The target was a bacterial Lrp/AsnC family transcriptional regulator.

Target sequence: MTLTDLDTTDYAILHTLQQEGSIANAELARRLSLSPPAVHARVKRLEEQGFIRGYVALLDRERLGFDMLCFIQISLQLHQLEQVMHFRTVVQQIPEVLECHHVTGEYDYLLKVTVRNRQELERLVMEKLTPIPGVARIHTSLVFSEIKASTALPLSQR

Starting minibinder: QPIGSLRPEYSRRRYRDIDGEEIVEYERRLYRRTPEGEELLNTNSLKFLAEDEDYRRDIFGFR

All structures and binding effects described here were predicted by computation, and none was measured.

The first mutant carried K47H, in the binder's third strand. The starting design, which served as the first reference, had no reliable pose on the target, so K47 had no assignable contacts. Predicted affinity stayed about level. The mutant could not be placed with confidence either, and the edit was dropped.

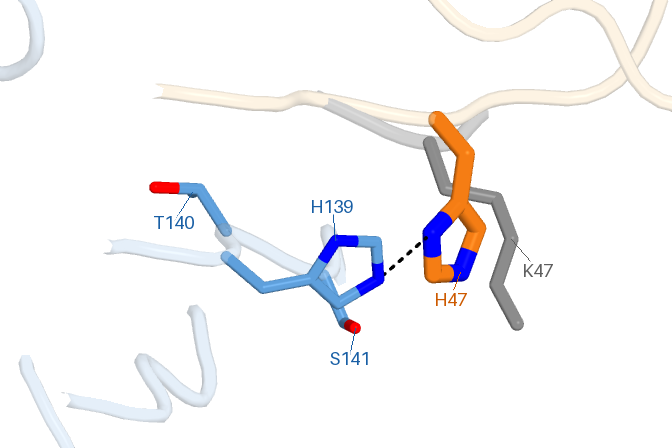
K47H near target H139, T140 and S141, with the old side chain in gray, the new one in orange and target residues in blue. Throughout, dashed lines are the polar contacts of just the one model drawn; the text counts only contacts that most of the models share.

N42I changed an earlier residue of the same strand, also without known partners. The edit was expected to make little difference. The binding mode remained uncertain, and the starting design stayed the reference.

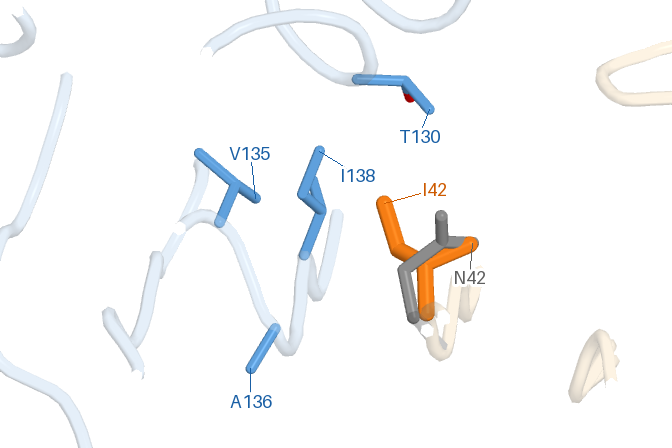
N42I with target T130, V135, A136 and I138.

N42K put a positive charge in place of that same asparagine. Predicted affinity fell, and N42 was retained. With neither pose trustworthy, contacts could not explain the loss.

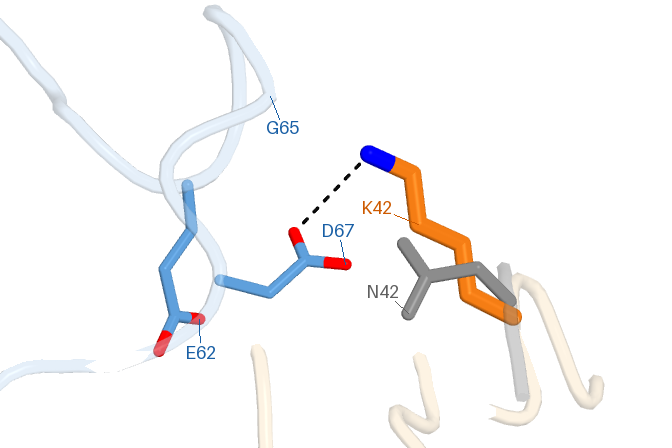
N42K with target E62, G65 and D67, the old binder overlaid on the new pose.

S45I/R56F replaced a third-strand serine and a loop arginine, neither with defined contacts. Predicted affinity rose sharply, and this mutant became the reference. The binder now had a clear pose: I45 formed backbone hydrogen bonds with target I138 and T140 and lay against H139, while F56 nestled among target M68, R118 and L142. Isoleucine may have favored strand pairing, and phenylalanine may have supplied a nonpolar anchor where arginine would have faced the like charge of target R118. This mutant could not separate the two contributions.

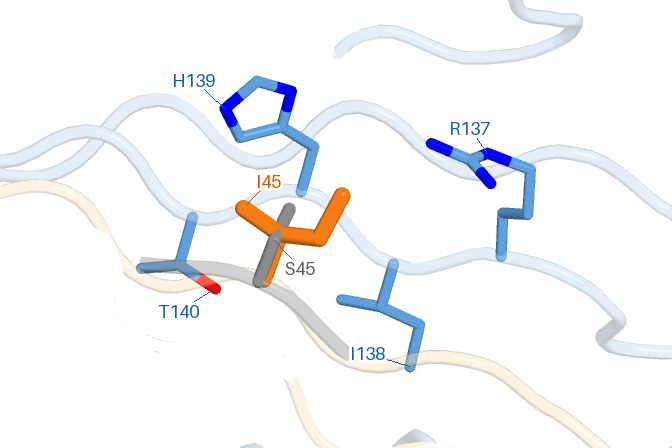
S45I with target R137, I138, H139 and T140.

F56D exchanged the ring lying against target M68, R118 and L142 for a short acid. It was expected to hurt badly and was not kept. D56 formed a salt bridge with target R118 but no longer reached M68 or L142, and hydrogen bonds from binder Y55 to target R118 and from binder F60 to target E122 disappeared. A charge pair apparently could not replace the nonpolar packing.

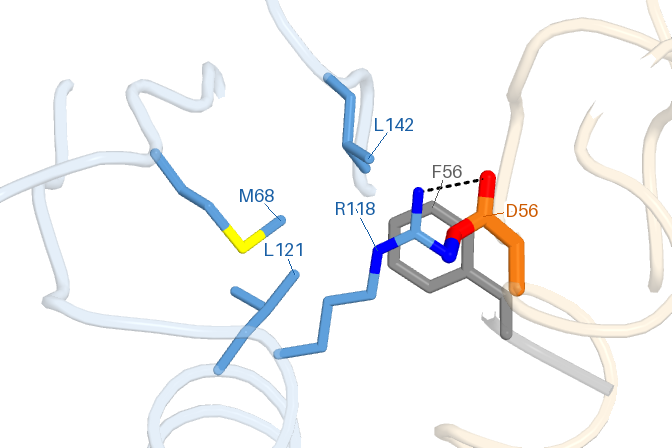
F56D with target M68, R118, L121 and L142.

L49Y altered the third-strand leucine that rested on target F144. Predicted affinity fell, so leucine stayed. Y49 still met F144, but binder I23 lost its contact with that ring, suggesting that the larger tyrosine disturbed the fit around it.

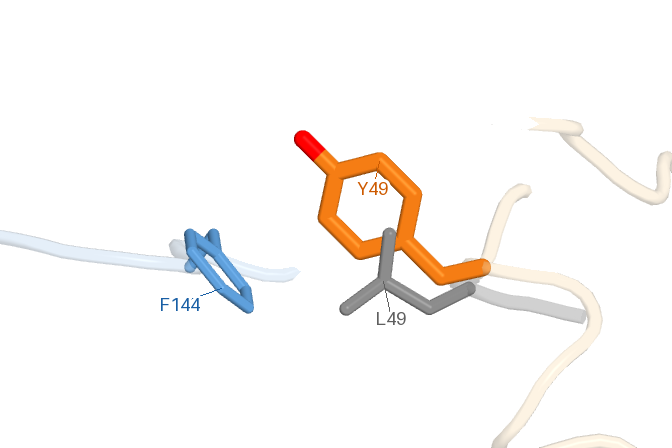
L49Y beside target F144.

In T43F, the edited third-strand residue was one whose backbone paired with target A136 and I138. The edit was expected to hurt and was set aside. F43 preserved those hydrogen bonds and added packing against target R137, while binder N42 lost touch with target A136. The β-branched threonine may have suited this stretch of strand better than a bulky ring.

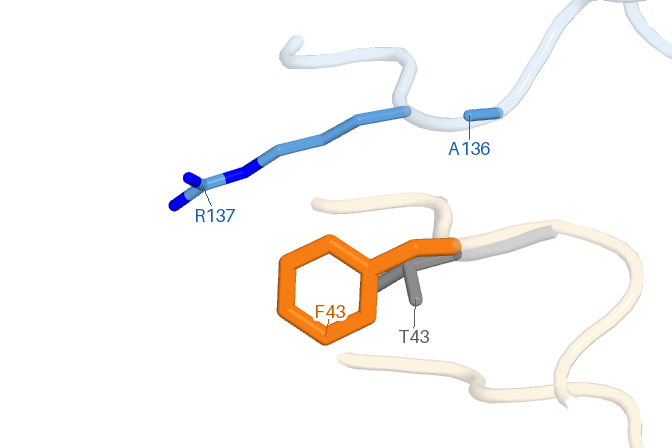
T43F with target A136 and R137.

F48I/D58A changed a strand residue that grazed target F144 and a loop residue that lightly touched target R118 and E122. Predicted affinity fell, and neither edit was carried forward. I48 leaned on target L142, A58 only brushed target E122, and the backbone of binder Y55 gained a hydrogen bond to target R118. However, binder N42 and K47 came away from target A136 and H139, respectively, and binder F60 lost its backbone bond to E122. Those losses may have outweighed the gains, though neither edit could be blamed alone.

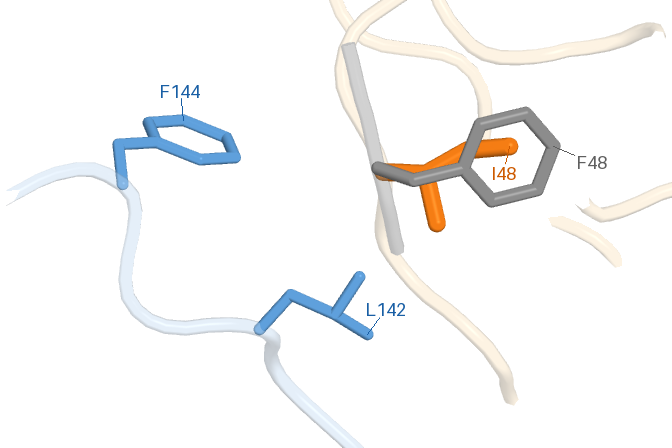
F48I with target L142 and F144.

I59F enlarged a loop residue that sat against target R118 and E122. This was expected to help, and the mutant became the reference. F59 kept both partners and also reached target L121, probably covering that helix more fully. Along the strand, binder K47 gained backbone pairing with target L142, and binder F48 settled against the same leucine. Packing was lost between binder N42, K47 and F60 and target T130, H139 and E122, respectively, apparently at an acceptable cost.

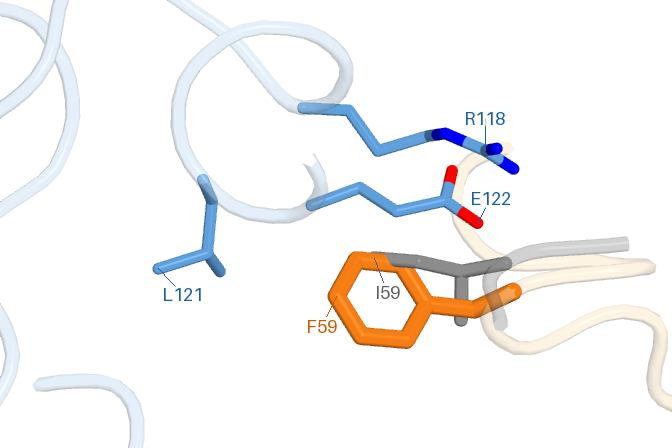
I59F with target R118, L121 and E122.

E25H/F60Y combined an edit in the second strand, where E25 skimmed target H139, with one in the loop, where F60 contacted target M126 and bonded through its backbone to target E122. Predicted affinity fell steeply, leaving the reference unchanged. H25 had no lasting contact, whereas Y60 kept those of phenylalanine. Binder K47 regained target H139, but binder L46 and K47 lost their hold on target L142, and the salt bridge from binder D58 to target R118 broke. A loosened strand was a plausible cause, with each edit's share unresolved.

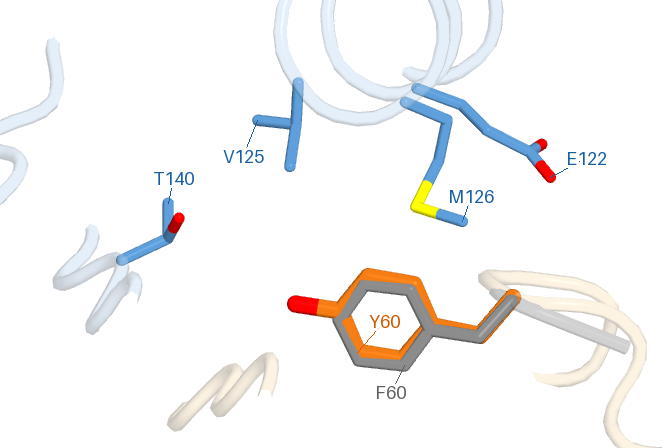
F60Y with target E122, V125, M126 and T140.

N42W/T43Y placed aromatics at adjacent strand positions, where N42 had touched target A136 and T43 had paired with target A136 and I138. The pair was expected to hurt greatly and was discarded. W42 spread over target M126, T130 and A136, and Y43 added target R137 while keeping the backbone bonds. Meanwhile binder R28 lost target M126, and binder F60 lost its hydrogen bond to target E122. Together, the rings may have won their contacts by displacing more useful ones.

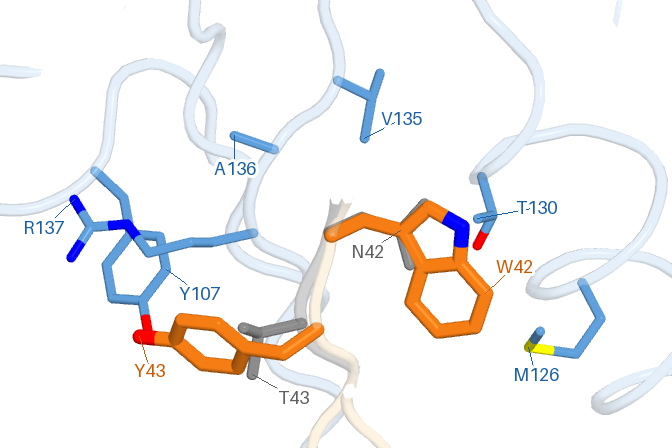
N42W/T43Y with target Y107, M126, T130, V135, A136 and R137.

I45V shortened the side chain that lay on target H139, at a position paired with target I138 and T140. Predicted affinity hardly moved, and the reference kept I45. Valine made the same contacts, so a β-branched nonpolar residue seemed sufficient, with or without the extra carbon.

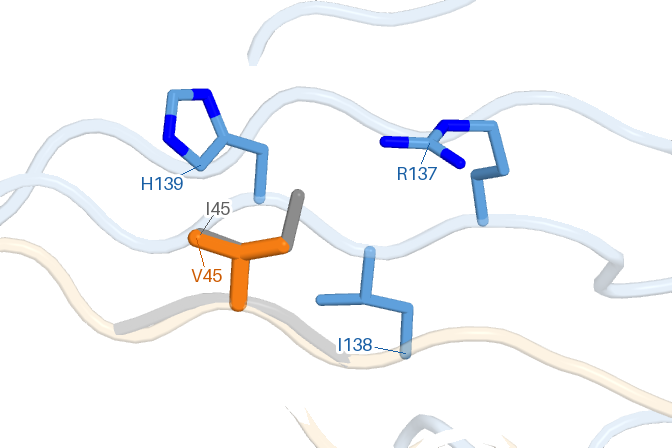
I45V with target R137, I138 and H139.

F56W introduced a larger ring where phenylalanine met target M68, R118 and L142. Predicted affinity fell, and F56 remained. Tryptophan additionally reached target L121, and binder K47 touched target H139. Yet binder K47 and F48 lost their interactions with L142, and binder D58 lost its salt bridge to R118. The site seemed to fit phenylalanine, with more bulk pushing neighboring residues out of place.

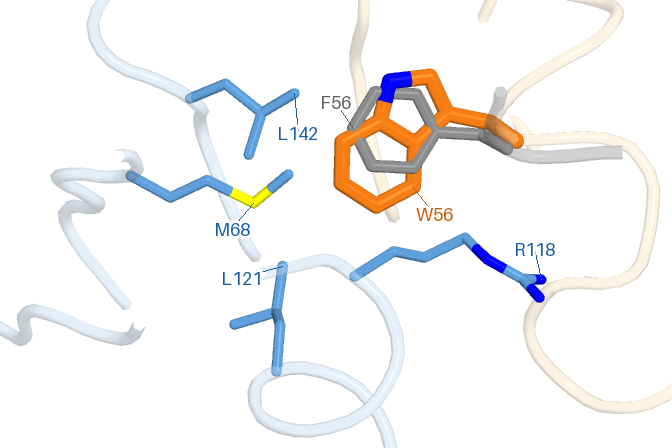
F56W with target M68, R118, L121 and L142.

K47V replaced a third-strand lysine whose backbone bonded to target T140 and L142. Predicted affinity rose, making this mutant the reference. V47 formed the same bonds, so the contacts did not explain the gain. Valine's strong preference for β-strands may have steadied the paired segment.

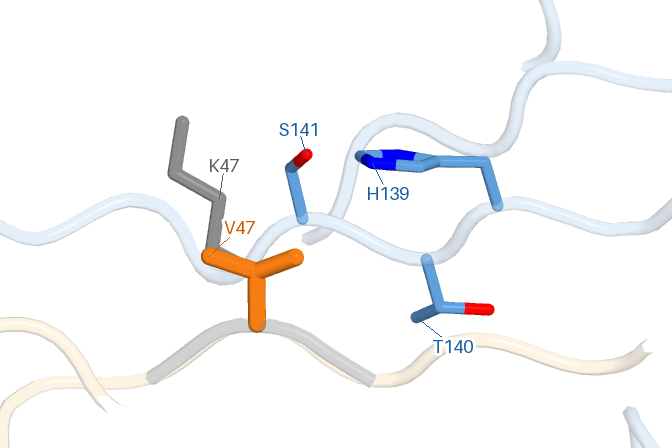
K47V with target H139, T140 and S141.

F48Q swapped the ring resting on target L142 for a polar amide. The edit was expected to hurt and was not adopted. Q48 made only glancing contact with target L142 and F144, probably leaving this nonpolar patch less well covered.

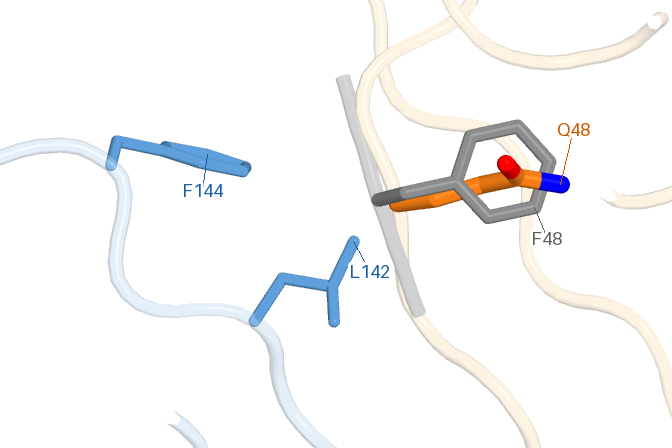
F48Q with target L142 and F144.

F59A removed the loop ring that spanned target R118, L121 and E122. Predicted affinity fell, and the reference stood. A59 scarcely reached E122. New packing of binder F60 against target E122 and V125, and of binder E21 against target F144, apparently did not make up for the missing ring.

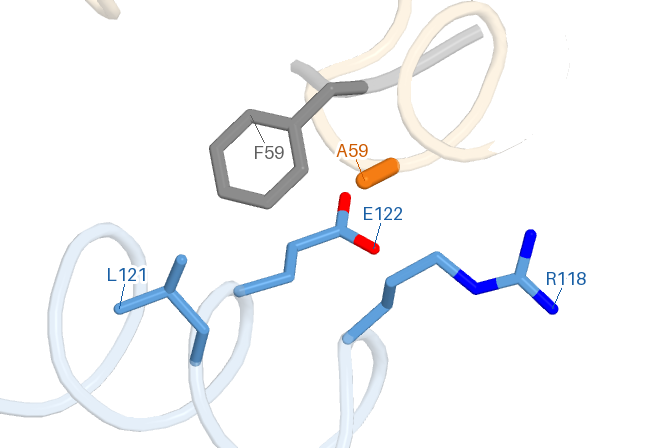
F59A with target R118, L121 and E122.

The best design overall carried S45I/K47V/R56F/I59F, with a confidently modelled interface and a predicted affinity far above that of the start.

Final sequence: QPIGSLRPEYSRRRYRDIDGEEIVEYERRLYRRTPEGEELLNTNILVFLAEDEDYFRDFFGFR

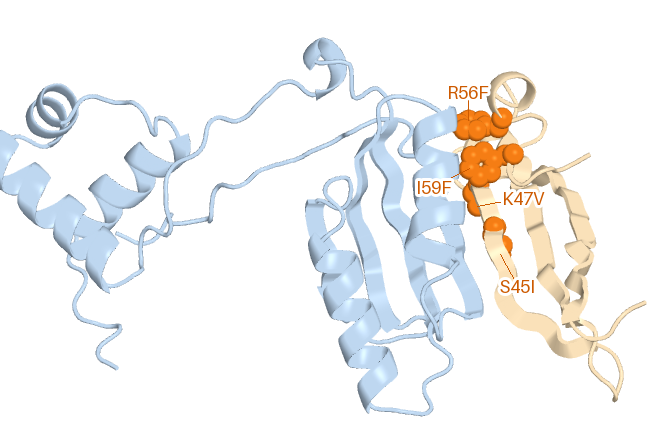
The whole final complex, with the target in pale blue, the binder in pale orange and the side chains of S45I/K47V/R56F/I59F as orange spheres.

The predictions favored a binder whose third strand paired with target A136 to L142 through the backbones of positions 43, 45 and 47. β-branched side chains suited these positions: threonine at 43, isoleucine or valine at 45, and valine at 47. Next to them, nonpolar binder F48 and L49 covered target L142 and F144. In the binder's loop, phenylalanine was preferred at 56, against target M68, R118 and L142, and at 59, against target R118, L121 and E122, while binder F60 rested on target M126.

The predictions argued against an acid or tryptophan at binder position 56, alanine at 59, glutamine at 48, tyrosine at 49 and aromatic bulk at 43, as well as the combinations F48I/D58A, E25H/F60Y and N42W/T43Y. Extra contacts from a larger side chain were not enough on their own: the favored designs kept both the paired strand and the aromatic loop seated on the target.